A glutamate on one strand of the target sat at the heart of this site, with several side chains of the starting nanobody gathered around it. The target was a YgiT-type zinc finger domain-containing protein from unclassified Candidatus Altiarchaeales, possibly just one domain of it.

Target sequence: MKKCAICGWKVKHKKVDIPALLKNKLLMIREVPADVCCECEEIYYTLEVARKLEAIEDKFMQGTIKPAPLKNAYELPLPA

Starting nanobody: QVQLVESGGRLVQTGGSLRLSCAASGDTSRLYRMGWFRQAPGKEREFVAAIELILGRTYYADSVAGRFTISRDNAKNTVALQMNSLKPEDTAIYYCAARLRYMTPDEEYYWGQGTQVTVSS

Computed backbone of the complex, before any changes:
Amino acid sequence: MKKCAICGWKVKHKKVDIPALLKNKLLMIREVPADVCCECEEIYYTLEVARKLEAIEDKFMQGTIKPAPLKNAYELPLPA
Amino acid sequence: QVQLVESGGRLVQTGGSLRLSCAASGDTSRLYRMGWFRQAPGKEREFVAAIELILGRTYYADSVAGRFTISRDNAKNTVALQMNSLKPEDTAIYYCAARLRYMTPDEEYYWGQGTQVTVSS
């Protein structure tokens, strides 16, 4: 696509990393081809890519794929 | 189906502050991004601010950066727009907008009905 569907500004085709929060599990899907608006940074997918992303989520929740551990991610409880 | 309800628009003086709120209801399980657009009379709708609901990244139009802050409220699927240092040029109908995960360009955004903000001299 040439222009953002919402704000009308130029879009760039690039690969993005997409977080999803699925029943309190954080999944990062990397290297996803997308069009990204230069102004509002809205992300657009082709129908083919959108369907692949939905299928990946379903397989992850069903336990039929095992993603690699997420690198450089940390948790810290609030100190007493 | 997602329904959006804005609140908080009113008349304020130049230099004043105002807080808008938007609550999403319905099938919100796939909400990915919420934000604000505005439209002044005789002008096209323009982007104001947005927040990603998973990692909390925020985005602002240049015209409002440093004056407006978008945040997630304590209430589920509610976002707020804190508008400070208001100018007459900020006068517009402010629309809440929402996107679901993995949307294509042919899919529509969900929009609220709008709330009027008027900034007097």

Residues are numbered sequentially along each chain, without an antibody numbering scheme. Nothing was measured: the structures were predicted, and each swap's effect was inferred from how a model rated the interface.

That glutamate, the target's Glu42, met the binder's Arg33, Arg99 and Tyr109. The binder's CDR3 loop also reached a target helix carrying Glu54 and Glu57, while CDR2 lay against the target's Pro19 to Leu21. Each round modified the incumbent, the best design so far, and was compared with it.

## Round 1: position 102

Swapping the binder's Tyr102 to Ile, in CDR3, weakened predicted binding. Tyrosine had rested on the target's Ala50, Leu53 and Glu57 and hydrogen-bonded to Glu57. Isoleucine still packed against the helix but could not make that bond, and the binder's Arg30 lost its salt bridge to target Glu54. Nonpolar packing alone seemed insufficient here.

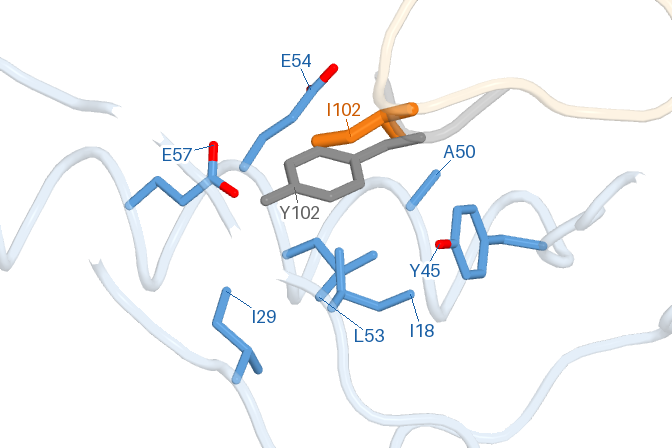
Tyr102 to Ile near target Ala50, Leu53, Glu54 and Glu57, with the old side chain gray, the new one orange and target residues blue. In every panel, a dashed line is a polar contact in that particular model; the description keeps to bonds found in a majority of the models.

## Round 2: position 99

With Arg99 to Leu in CDR3, the binder scored below the incumbent. Arginine had lain against the target's Glu42 and Tyr44, forming a salt bridge with the glutamate. The variant could not be placed reliably, so the missing positive charge was only a plausible cause.

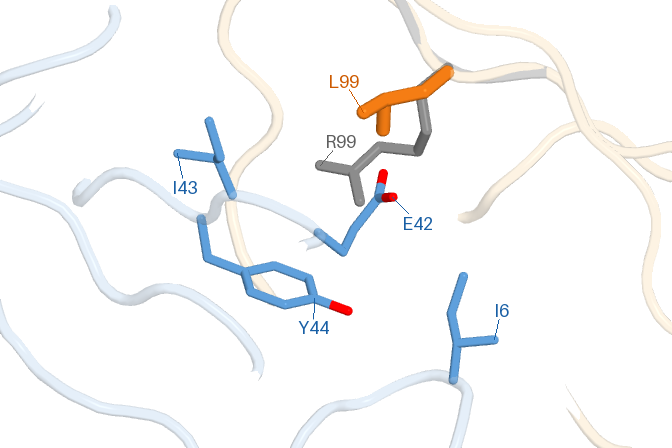
Arg99 to Leu beside target Glu42, Ile43 and Tyr44.

## Round 3: positions 102 and 104

Two CDR3 swaps, Tyr102 to Phe and Thr104 to Ser, made predicted binding far weaker. They removed the hydroxyl that had bonded to target Glu57 and trimmed the side chain that had touched target Leu47. No trustworthy pose emerged, and neither swap could be blamed individually.

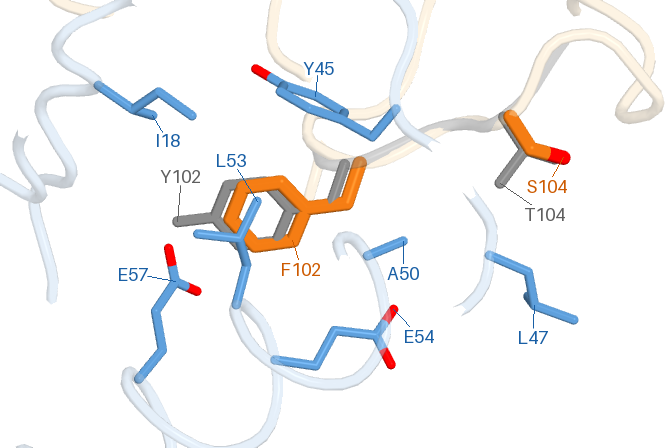
Tyr102 to Phe and Thr104 to Ser, with target Leu47, Ala50, Leu53 and Glu57.

## Round 4: position 33

Arg33 to Ser, in the binder's CDR1, scored far below the incumbent. Arginine had packed and formed a salt bridge with target Glu42 while hydrogen-bonding to the backbone of target Cys40 and Glu41. The variant's placement was uncertain, but short, neutral serine probably could not replace that network.

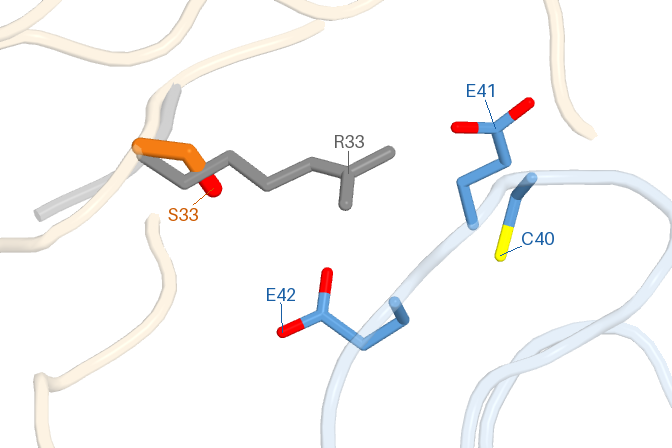
Arg33 to Ser, laid onto the earlier design's pose, with target Cys40, Glu41 and Glu42.

## Round 5: position 59

Changing the binder's Tyr59 to Ile, in CDR2, strengthened predicted binding, and this design became the incumbent. Both side chains packed against target Glu41, but the binder's Arg57 now formed a salt bridge with it too. Removing the bulky ring may have let the arginine approach.

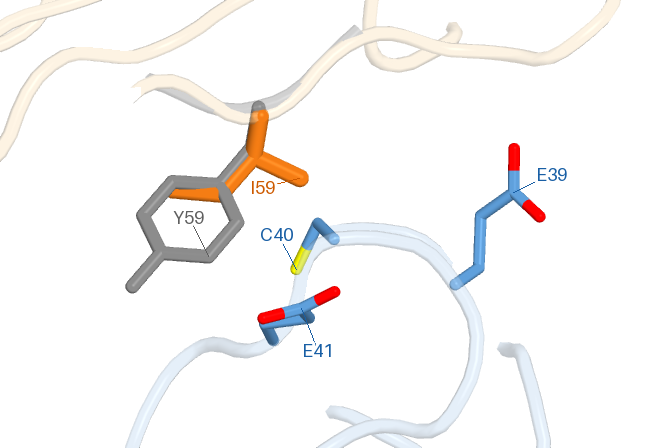
Tyr59 to Ile beside target Glu39, Cys40 and Glu41.

## Round 6: position 99

Arg99 to Leu, now on the Ile59 background, left predicted binding far weaker. Leucine still touched target Glu42, but the salt bridge and the packing on target Tyr44 were gone. The binder's Tyr109 gained a hydrogen bond to Tyr44, apparently too little to compensate. Both leucine results suggested a need for arginine's charge and reach.

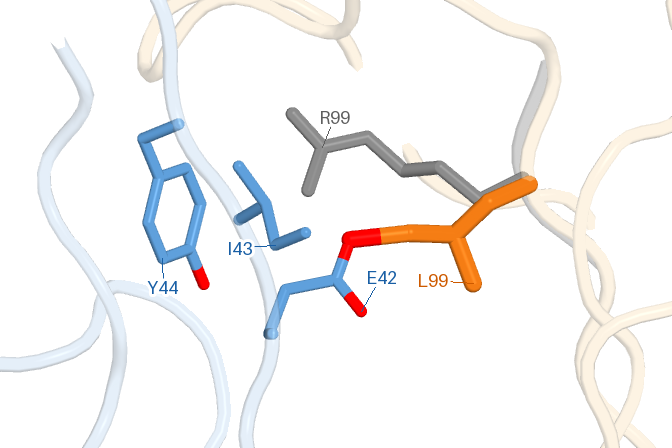
Arg99 to Leu with target Glu42, Ile43 and Tyr44.

## Round 7: position 105

The binder carrying Pro105 to Ile in CDR3 scored below the incumbent. Either residue packed on target Tyr44, while the binder's Thr104 shifted from target Leu47 to Tyr45. These contacts offered no clear explanation, though proline's rigid ring may have helped shape the loop.

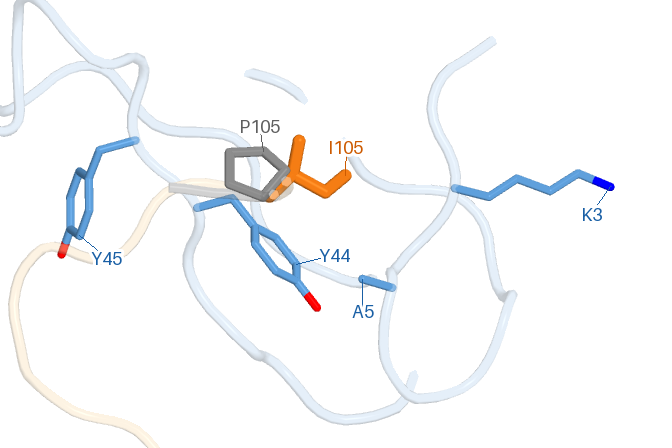
Pro105 to Ile near target Ala5, Tyr44 and Tyr45.

## Round 8: positions 103 and 104

Met103 to Arg together with Thr104 to Gly, both in CDR3, scored above the incumbent and replaced it. In the outgoing incumbent, methionine had only grazed target Ile43 to Tyr45. Arginine formed a salt bridge with target Glu54 and a backbone-to-backbone hydrogen bond with Tyr45, a bond also seen in the starting design. Glycine gave up threonine's contact with target Leu47. Added charge and a freer backbone could both have helped, but their shares were not separated.

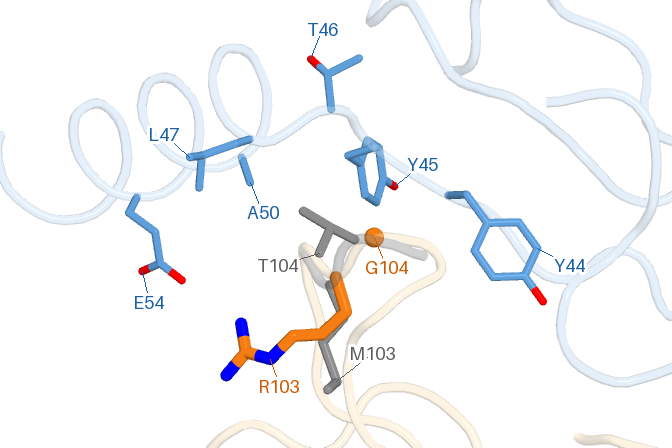
Met103 to Arg and Thr104 to Gly, with target Tyr45, Leu47 and Glu54.

## Round 9: positions 55 and 102

Pairing Leu55 to Ile in CDR2 with Tyr102 to Ser in CDR3 sharply weakened predicted binding. Isoleucine kept leucine's contact with target Pro19, whereas serine retained none of tyrosine's hold on target Ile18 and the helix. The binder also lost Arg30's salt bridge and Arg103's backbone bond. Serine looked the likelier cause, though it was not tested alone.

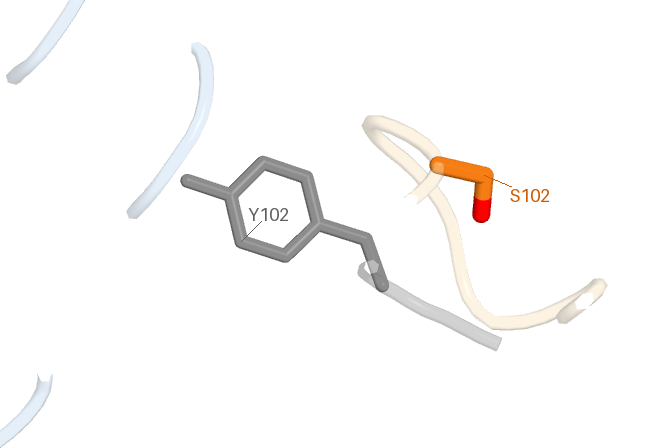
Tyr102 to Ser, with the old binder laid onto the new pose and no target residue close enough to draw.

## Round 10: positions 32 and 105

Tyr32 to Pro in CDR1, combined with Pro105 to Ser in CDR3, scored far below the incumbent. Tyrosine had packed and hydrogen-bonded with target Glu42, and proline had rested on target Met1 and Tyr44. Moving prolines could have disturbed either loop, but without a dependable pose the cause stayed unresolved.

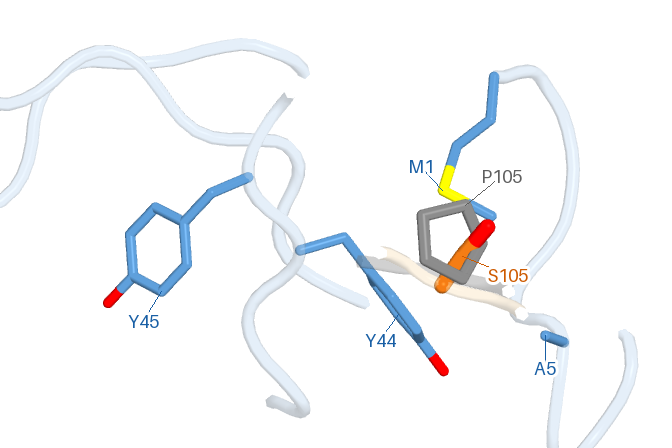
Pro105 to Ser near target Met1, Ala5, Tyr44 and Tyr45.

## Round 11: position 32

The binder's Tyr32 to Thr left predicted binding about the same, and the incumbent stayed. Threonine made no lasting contact, forfeiting tyrosine's packing and hydrogen bond with target Glu42. Those contacts seemed dispensable, perhaps because the binder's arginines already satisfied the glutamate.

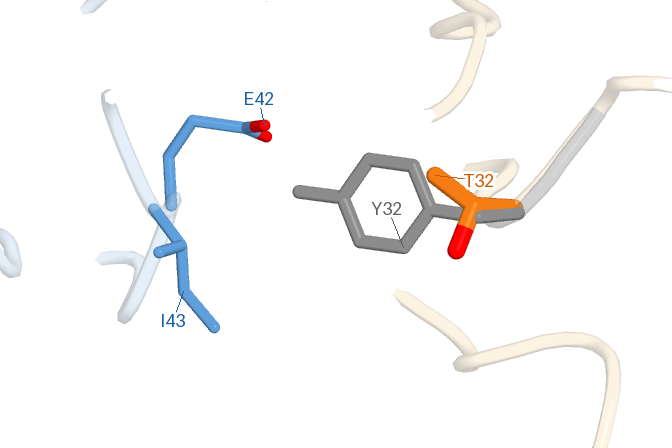
Tyr32 to Thr beside target Glu42 and Ile43.

## Round 12: position 108

Glu108 to Gly, in CDR3, gave stronger predicted binding and was carried forward. Neither residue touched the target consistently. Elsewhere, the binder's Tyr32 gained a hydrogen bond to the backbone of target Ile43, while its Tyr109 lost one to Glu42. The benefit was presumably indirect, perhaps from a more flexible loop or less negative charge near an acidic site.

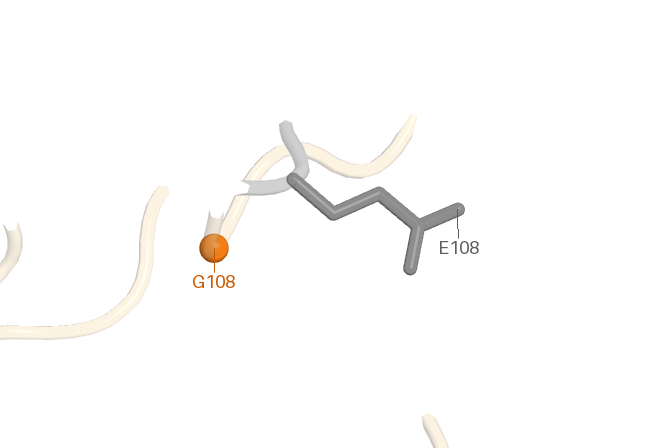
Glu108 to Gly, with no target residue close enough to draw.

## Round 13: position 99

Swapping the binder's Arg99 to Asp made predicted binding far weaker. Besides engaging target Glu42 and Tyr44, the arginine by now hydrogen-bonded to the backbone of target Ile43. The model found no convincing arrangement for the variant, but an aspartate here would be expected to repel Glu42.

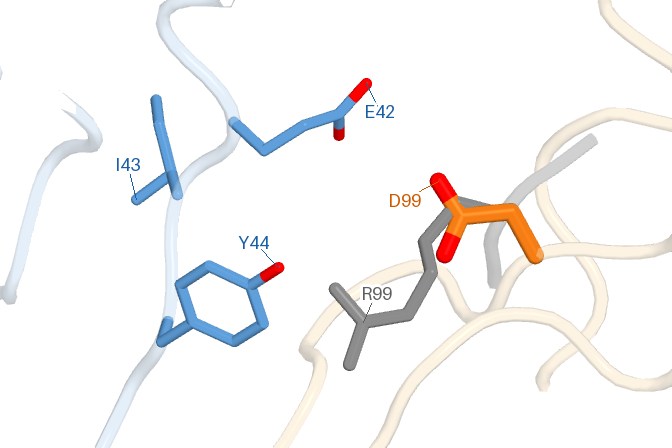
Arg99 to Asp beside target Glu42, Ile43 and Tyr44.

## Round 14: positions 30 and 101

Arg30 to Ser in CDR1 plus Arg101 to Ile in CDR3 scored far below the incumbent. The arginines had formed salt bridges with target Glu54 and Glu57, respectively. Stripping charge from opposite this acidic helix was probably costly, though the pose was unreliable and neither swap was isolated.

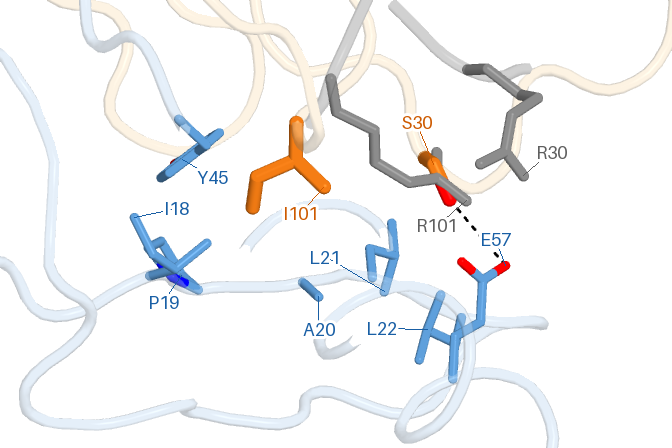
Arg101 to Ile and Arg30 to Ser, with target Ile18 to Leu22, Tyr45 and Glu57.

## Round 15: position 54

After Ile54 to Asn in the binder's CDR2, predicted binding was weaker. Isoleucine had covered target Pro19, Ala20 and Leu21, whereas asparagine only hydrogen-bonded to the Pro19 backbone. The binder's Leu55 also lost touch with target Leu26. A polar bond seemed a poor trade for covering this hydrophobic patch.

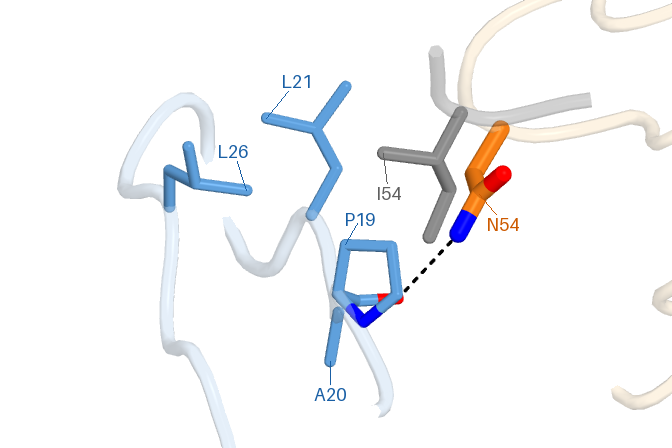
Ile54 to Asn against target Pro19, Ala20, Leu21 and Leu26.

## Round 16: position 103

The binder's Arg103 to Asn scored far below the incumbent. The backbone bond with target Tyr45 survived, but the salt bridge to target Glu54 disappeared, and the binder's Tyr32 lost some contacts. This single swap suggested that the long, charged side chain mattered beyond the backbone pairing.

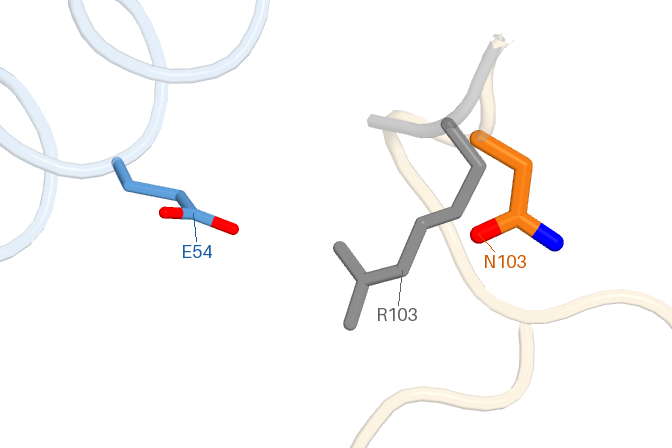
Arg103 to Asn with target Glu54.

## Round 17: position 102

Tyr102 to Asn in the binder weakened predicted binding. Asparagine touched target Leu53 and hydrogen-bonded to Glu54 and Glu57, but lacked tyrosine's packing on those glutamates. Taken with the isoleucine result, this suggested that the helix favored a broad surface and a hydrogen-bond donor together.

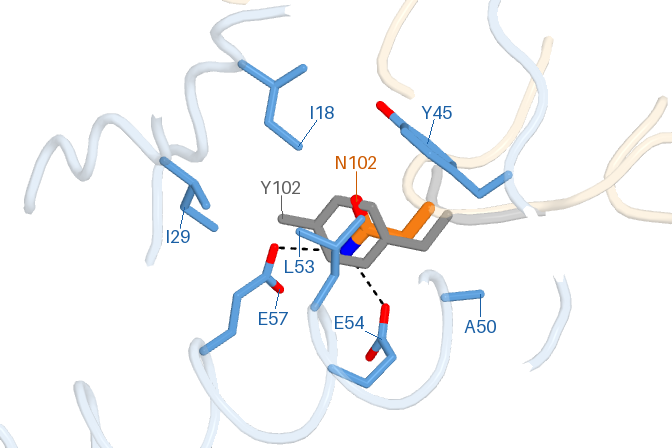
Tyr102 to Asn near target Leu53, Glu54 and Glu57.

## Round 18: position 104

With the binder's Gly104 to Leu, predicted binding became far weaker. Glycine had only brushed target Tyr44 and Tyr45, while leucine packed on target Leu47. However, the binder's Tyr102 lost its packing on target Glu54, and its Tyr32 lost contacts with Glu42 and Ile43. The added bulk may have shifted the loop at its neighbors' expense.

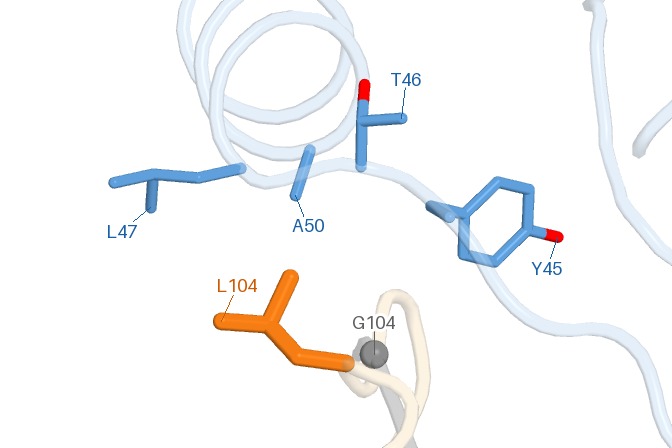
Gly104 to Leu near target Tyr45, Thr46, Leu47 and Ala50.

## Round 19: positions 33 and 54

Combining the binder's Arg33 to Ser and Ile54 to Asn scored far below the incumbent. The replaced residues had engaged target Cys40 to Glu42 and Pro19 to Leu21, respectively. No credible pose was obtained, but each swap had already weakened predicted binding alone.

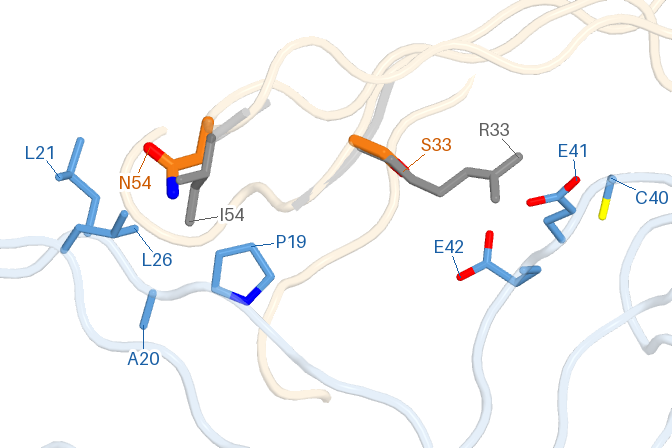
Ile54 to Asn and Arg33 to Ser, laid onto the earlier design's pose, with target Pro19 to Leu21, Leu26 and Cys40 to Glu42.

## What the predictions favored

The best design came from round 12 and carried Tyr59 to Ile, Met103 to Arg, Thr104 to Gly and Glu108 to Gly. It scored far above the start, with a confidently predicted interface.

Final nanobody: QVQLVESGGRLVQTGGSLRLSCAASGDTSRLYRMGWFRQAPGKEREFVAAIELILGRTIYADSVAGRFTISRDNAKNTVALQMNSLKPEDTAIYYCAARLRYRGPDEGYYWGQGTQVTVSS

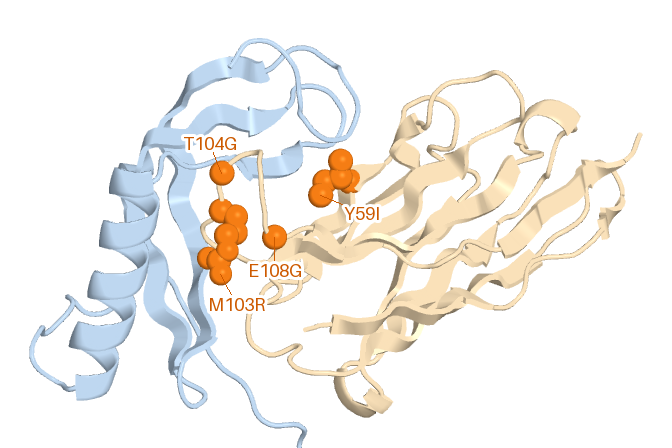
The whole final complex, with the target pale blue, the binder pale orange and side chains that differ from the start as orange spheres.

Above all, the predictions favored long, positive side chains facing the target's glutamates: the binder's Arg33 and Arg99 at Glu42, and Arg103 at Glu54. The binder's Arg30 and Arg101 also met the acidic helix, though they were tested only together. Isoleucine at binder position 59 was preferred to tyrosine, possibly because it let Arg57 reach target Glu41.

Around those charges, the predictions favored tyrosine at binder position 102 for both packing and hydrogen bonding, hydrophobic Ile54 over the target's Pro19 to Leu21, proline at 105, and glycine at 104 and 108. Framework residues Phe37 and Trp111 rested on target Ile6 but were never varied, while position 32 tolerated threonine. The changes to avoid were neutralizing or reversing the arginines at the interface, shrinking Tyr102, making binder position 54 polar, and adding bulk at 104, even when the replacement gained a contact of its own.